Designing a minibinder against a DsrE family protein

The target is a DsrE family protein, or possibly one domain of it: MEMKKTVFYIITGEMDRARMALMVARRSAEFKRFQDVKVILQGPSEKLLLDENPEIKDNIDFLIKNHNIDSACKFIAEQMNISDPIIKRGVELKPGGERLAALVNDDYVPLVF

The starting design is a helical binder of 76 residues: SSSYEEVLEEMKKFLEQLDPDAVKEFKKEMEKEGFTEEEFAMALKDPEGFIKLLKKDKKKFEDAMVAFAVAQVKSQ

Predicted starting complex, target first:
Amino acid sequence: MEMKKTVFYIITGEMDRARMALMVARRSAEFKRFQDVKVILQGPSEKLLLDENPEIKDNIDFLIKNHNIDSACKFIAEQMNISDPIIKRGVELKPGGERLAALVNDDYVPLVF
Amino acid sequence: SSSYEEVLEEMKKFLEQLDPDAVKEFKKEMEKEGFTEEEFAMALKDPEGFIKLLKKDKKKFEDAMVAFAVAQVKSQ
């Protein structure tokens, strides 16, 4: 039986829920619970890419290093004026809805937060 | 309410709705995260008691979150 692929689609404005989703994504990827793990950040959660909390930074660093972060939404990053720091973290800015559809069409199971 | 409260309510509903096949898959994921058979039995027989355990213990809460998410994806 082939292991599933999953995309963590994080759109919540509740930052603790978004932080929990990143922790789950990091542990799922680190311990290889899926064939592949992707994360899309769309909304207020994009600020977590700049979060100062060491635990959150560590989760983000792992996910970036291992190519688990697909993108953050370009439009929202521009509206929040955080595009440049997101790019400097090594995360691509793309249309979140288009990226979600692309991953679902490639058999990623979405987990929405 | 807080994000913790909302997530815990989602877990409670998941636990209350498990059918026999889903129970087997969830048990495997719980064991991978280090939960004991007694803790798993509590999750099935006393979901409210299990949720109270998670409220007191951040580590167990996070372990349960991972087991919960993995089981949801695998049930697709």
């Amino acid at each position: 039986m082939e292991m599933k692929k999953t995309v963590f689609y994080i759109i919540t404005g509740e930052m603790d829920r978004a932080r929990m989703a990143l922790m789950v994504a990091r542990r799922s990827a680190e311990f290889k619970r899926f064939q592949d793990v992707k994360v899309i950040l769309q909304g207020p959660s994009e600020k977590l890419l700049l979060d100062e909390n060491p635990e959150i930074k560590d989760n983000i660093d792992f996910l970036i290093k291992n190519h688990n972060i697909d993108s953050a939404c370009k439009f929202i990053a521009e509206q929040m004026n955080i595009s440049d720091p997101i790019i400097k973290r090594g995360v691509e800015l793309k249309p979140g809805g288009e990226r979600l559809a692309a991953l679902v069409n490639d058999d990623y199971v979405p987990l929405v937060f | 309410s807080s994000s913790y409260e909302e997530v815990l309510e989602e877990m409670k509903k998941f636990l209350e709705q498990l059918d026999p096949d889903a129970v087997k898959e969830f048990k495997k994921e719980m064991e991978k995260e280090g939960f004991t058979e007694e803790e798993f039995a509590m999750a099935l027989k006393d979901p409210e008691g299990f949720i109270k355990l998670l409220k007191k213990d951040k580590k167990k809460f996070e372990d349960a979150m991972v087991a919960f998410a993995v089981a949801q994806v695998k049930s697709q």

Binder helix 5 lies across the target, running from target M20, M23 and V24 past R27 to F34, V109 and L111. Helix 1 meets target R17 and M20, while helix 2 offers glutamates to target R27 and R33.

All structures here are models, and every verdict on binding is a prediction drawn from them rather than a measurement. Each round makes swaps in the parent sequence, the best design so far, which changes only where stated. Residues belong to the binder unless marked as the target's.

1. Problem: S3 touches target R17, E62 meets target M23 near the like-charged E55, Q72 grazes target L111, and S75 has no steady partner. What do S3V, E62A, Q72K and S75V do? Solution: The set is predicted to be beneficial and becomes the parent sequence. V3 rests on target M20, A62 on target M23 and R27, and K72 on target L111, while V75 stays free. Added nonpolar contact may help, though no swap is isolated.

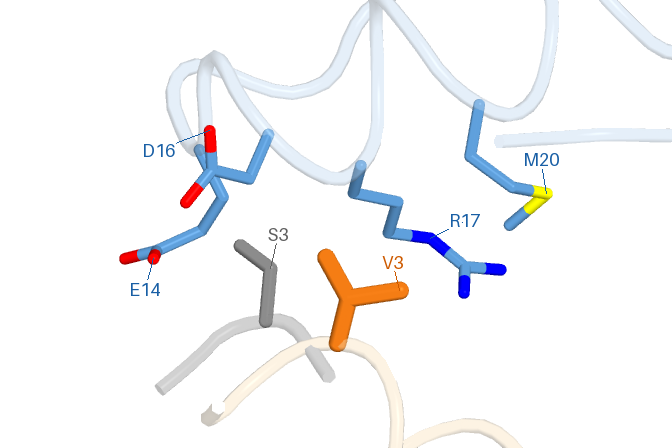
S3V beside target E14, D16, R17 and M20, with the old side chain gray, the new one orange and target residues blue. Here and below, any dashes link polar atoms that lie close in one sampled model; the text goes by what most predictions agree on, which may be fewer bonds.

2. Problem: M65 lies against target M20 and V24, and V70 against target R33 and F34. How do M65L and V70F fare? Solution: The prediction is strongly deleterious, and the binder cannot be placed reliably. The phenylalanine ring may be too large for the space valine fills.

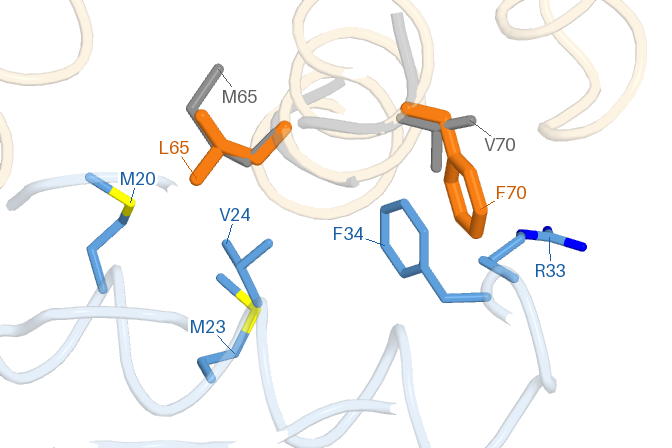
V70F and M65L, overlaid on the parent's pose, near target M20, M23, V24, R33 and F34.

3. Problem: E10 and E33 form salt bridges with target R17 and R33 respectively, M65 covers target M20 and V24, and K72 touches target L111. What follows from E10L, E33R, M65G and K72Q? Solution: Together they are predicted to be highly deleterious, with no trustworthy pose. Losing both acids, facing arginine with arginine and removing a nonpolar side chain could all contribute.

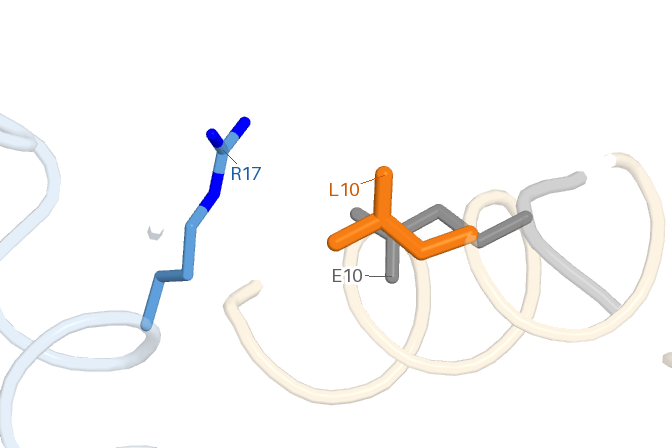
E10L with target R17.

4. Problem: E6 sits near the like-charged target E14, and V7 brushes target M20. What about E6M with V7I? Solution: A large deleterious effect is predicted. M6 leans on target R17, I7 has no steady partner, and contacts from V66 to target R27 and K72 to target L111 disappear. An acid may suit the neighborhood of target R17 better than methionine does.

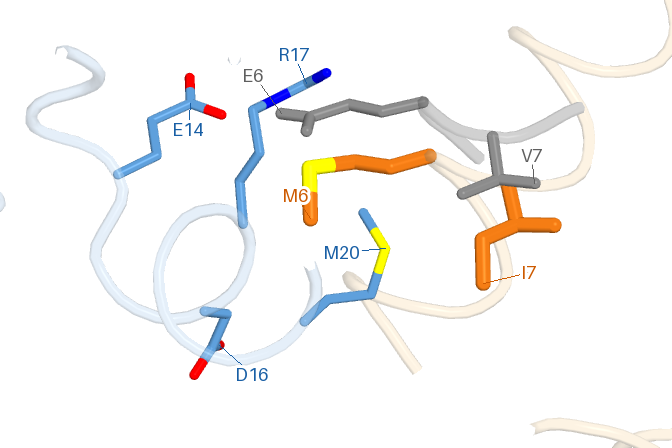
E6M and V7I with target E14, D16, R17 and M20.

5. Problem: V66 touches target R27 and R33, and V70 touches target R33 and F34. What happens with V66W and V70Y? Solution: The pair is predicted to be severely deleterious, and no dependable complex emerges. Two large rings probably crowd a closely fitted helix face.

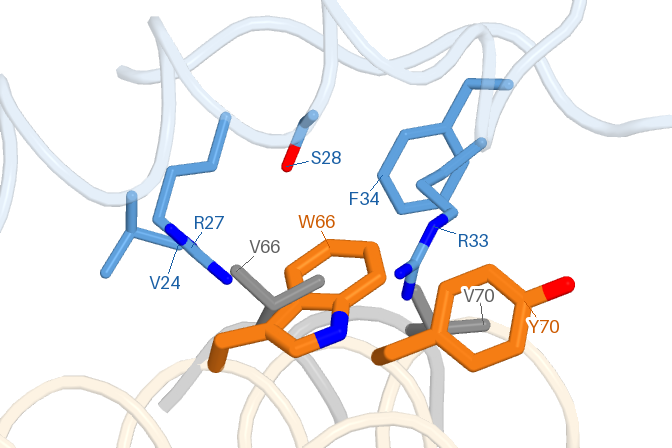
V66W and V70Y with target V24, R27, S28, R33 and F34.

6. Problem: E6 lies near target E14, and M65 rests on target M20 and V24. How do E6R and M65Y compare? Solution: They are strongly deleterious in the prediction, leaving the pose uncertain. Arginine could complement target E14 but repel target R17, and tyrosine may fit poorly where flexible methionine sits.

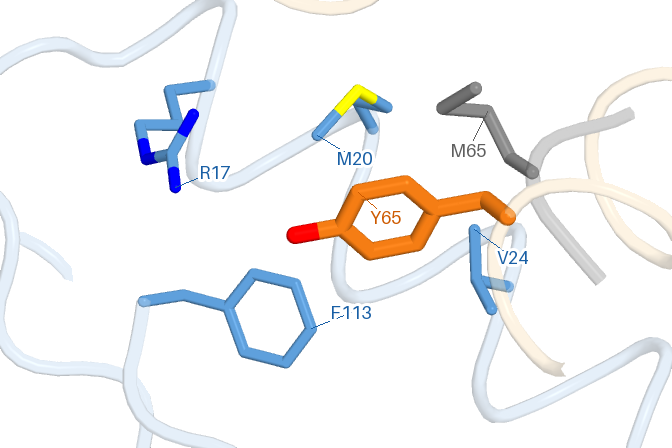
M65Y with target R17, M20, V24 and F113.

7. Problem: E10 pairs with target R17, while A69 lightly contacts target F8, V24, F34 and L111. What comes of E10Y and A69G? Solution: The predicted effect is highly deleterious, again without a reliable placement. Tyrosine cannot make the salt bridge, and glycine may loosen the helix and leave a gap against nonpolar target residues.

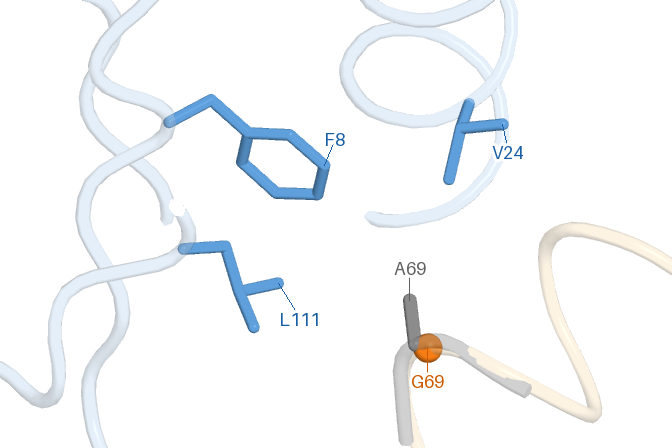
A69G with target F8, V24 and L111.

8. Problem: V7 skims target M20, and A62 touches target M23 and R27. What do V7I and A62E bring? Solution: This pair is predicted to be beneficial and joins the parent sequence. I7 settles against target M20, V3 shifts to target E14 and R17, and the restored E62 touches target M23 despite nearby E55. Isoleucine's longer reach may help. V7I also appears in round 4, so its companion swap seems to matter.

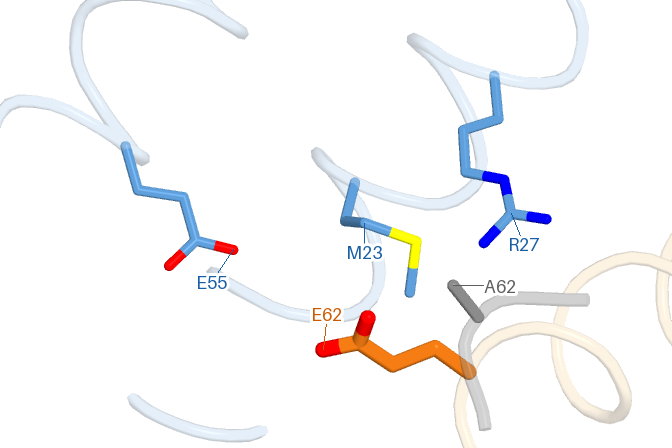
A62E with target M23, R27 and E55.

9. Problem: E62 contacts target M23 near E55, and D63 forms a salt bridge with target R27. What is the effect of E62L and D63W? Solution: Modelling finds them strongly deleterious. L62 touches target M23, V24 and R27, and W63 lies against that arginine. The new packing apparently cannot repay the lost salt bridges, both D63's and one from E6 to target R17.

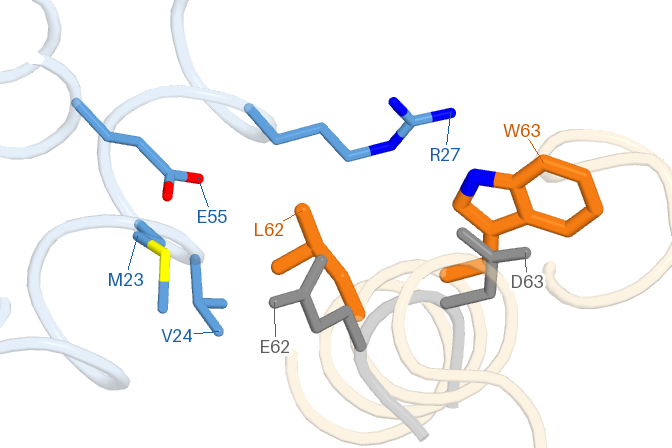
E62L and D63W with target M23, V24, R27 and E55.

10. Problem: P20 and F26, in helix 2, have no steady target contact. What do P20E and F26L do? Solution: They are predicted to be beneficial, and the parent sequence takes both. Neither new residue engages the target, though Q76 gains contact with target V109. The contacts offer little explanation, but replacing proline might steady the helix.

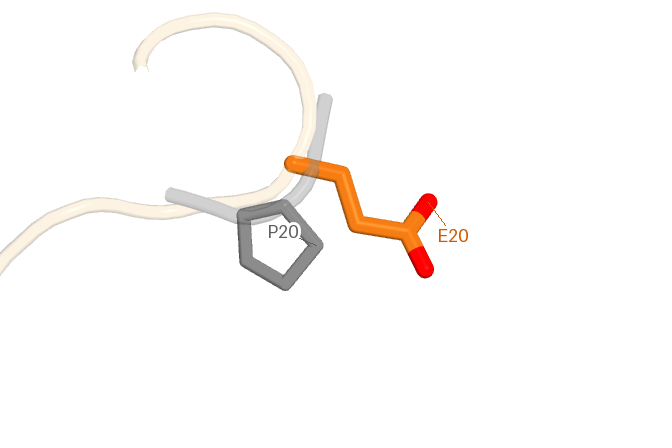
P20E, with no target residue close enough to draw.

11. Problem: K13 in helix 1 and E37 in helix 3 also lack steady target partners. What about K13E and E37D? Solution: The predicted effect is neutral, so neither is kept. Both positions remain out of contact, which probably explains the tolerance.

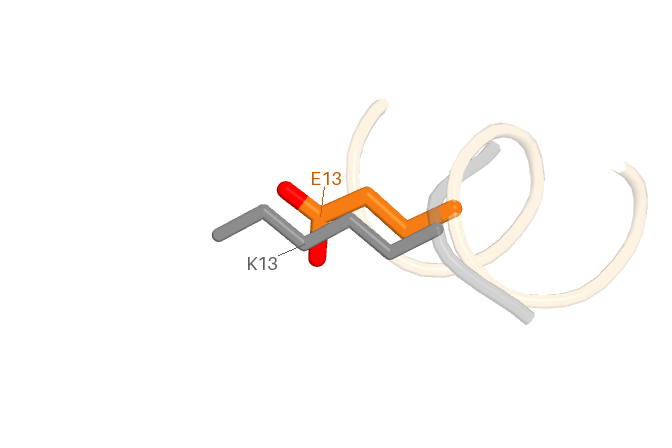
K13E, with no target residue within drawing range.

12. Problem: E33 bridges target R27 and R33, and M65 spans target M20 and V24. How do E33Y and M65V fare? Solution: A large deleterious change is predicted. Y33 lies against target R27 and F31 without the salt bridges, and V65 keeps only target M20. Lost charge pairing and shorter reach are both plausible causes.

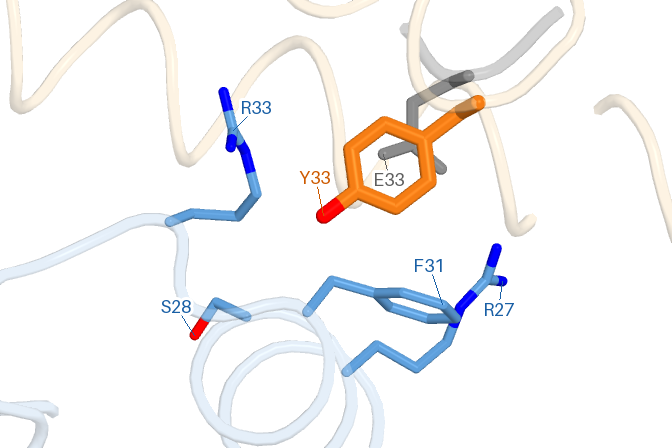
E33Y with target R27, S28, F31 and R33.

13. Problem: E10 pairs with target R17, while Q76 touches target V109 and makes a backbone hydrogen bond to target K4. What follows from E10G and Q76H? Solution: They are predicted to be deleterious, though less so than the earlier setbacks. H76 preserves both contacts and G10 has none, suggesting that the cost lies in the missing salt bridge or a floppier helix.

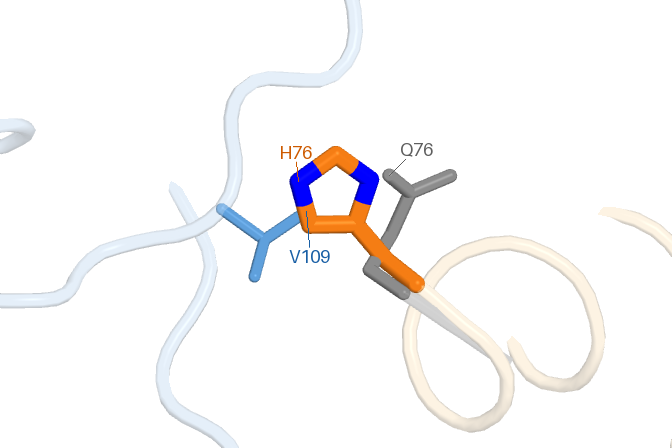
Q76H with target V109.

14. Problem: E29 forms a salt bridge with target R33, and E62 meets target M23 near E55. What happens with E29L and E62T? Solution: The prediction is severely deleterious. T62 still touches target M23, but L29 has no partner, and K74 loses its hold on target R33 and F34. Removing the acid may unsettle the fit along this target loop.

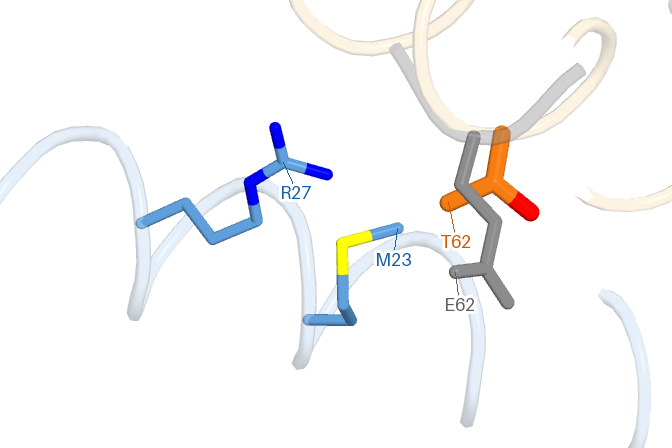
E62T with target M23 and R27.

15. Problem: E29 pairs with target R33, and E33 with target R27 and R33. V73 nestles among target K4, T6, F34, V109 and L111, while K74 touches target F34 and hydrogen-bonds to the target R33 backbone. What do E29S, E33Q, V73L and K74Y do? Solution: The set is predicted to be highly deleterious. S29 and Y74 lack steady contacts, Q33 only grazes target F34, L73 only brushes target P110, and Q76 lets go. The end of helix 5 seems displaced, though no single swap can be blamed.

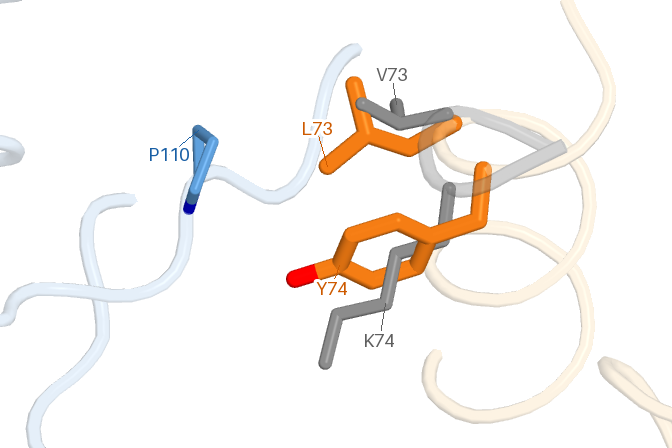
V73L and K74Y near target P110, with the parent overlaid on the variant's pose.

16. Problem: M65 covers target M20 and V24, and Q76 contacts target K4 and V109. What comes of M65L and Q76Y? Solution: The pair is predicted to be neutral and is not carried forward. L65 keeps target M20, Y76 keeps both contacts, and I7 reaches target R17. Leucine appears tolerable here, which points toward V70F as the trouble in round 2.

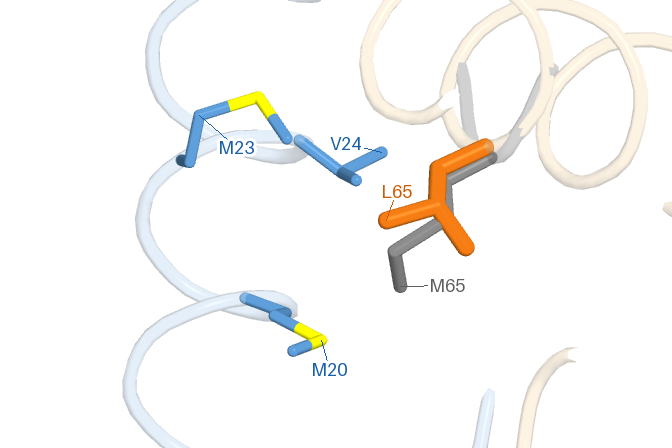
M65L with target M20, M23 and V24.

17. Problem: V70 rests on target R33 and F34, and V73 sits among target K4, T6, F34, V109 and L111. How do V70A and V73S fare? Solution: Strongly deleterious is the predicted verdict. A70 only skims its partners, and S73 retains just target F34 and L111. The smaller side chains probably underfill this largely nonpolar patch.

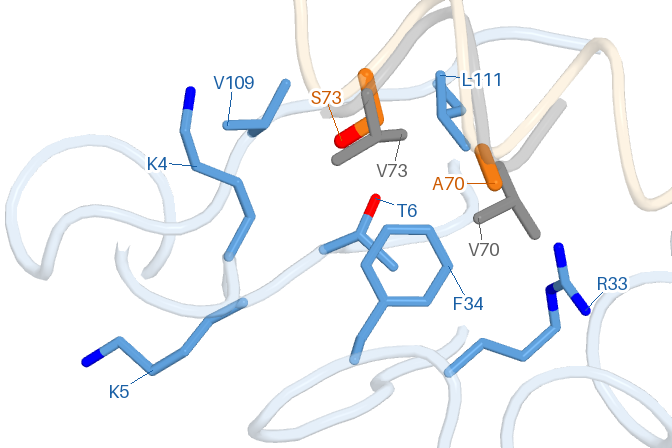
V73S and V70A with target K4, K5, T6, R33, F34, V109 and L111.

The best design comes from round 10 and carries S3V, V7I, P20E, F26L, Q72K and S75V. It is predicted to bind far better than the start, with a confidently modelled interface: SSVYEEILEEMKKFLEQLDEDAVKELKKEMEKEGFTEEEFAMALKDPEGFIKLLKKDKKKFEDAMVAFAVAKVKVQ

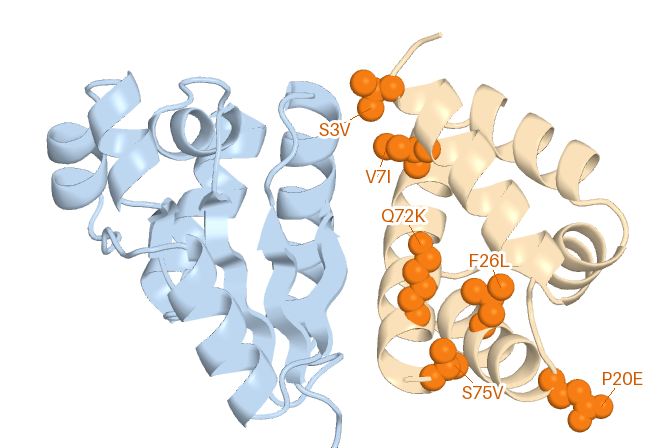
The final complex, with the target pale blue, the binder pale orange and side chains that differ from the start as orange spheres.

What does this target want? Every round combines swaps, so preferences at single positions remain inferences. The predictions favor a closely fitted nonpolar stripe: I7, F61 and methionine or leucine at 65 against target M20, then valines at 66, 70 and 73 running from target V24 to F34 and L111, with alanine at 69. They also favor acids facing the target's arginines: E6 and E10 for R17, E33 and D63 for R27, and E29 and E33 for R33. K74 and the backbone at 76 add hydrogen bonds, and the side chain at 76 appears more forgiving.

The predictions argue against aromatic rings at 65, 66 or 70, against shrinking the stripe's side chains, and against trading those acids for uncharged or positive residues.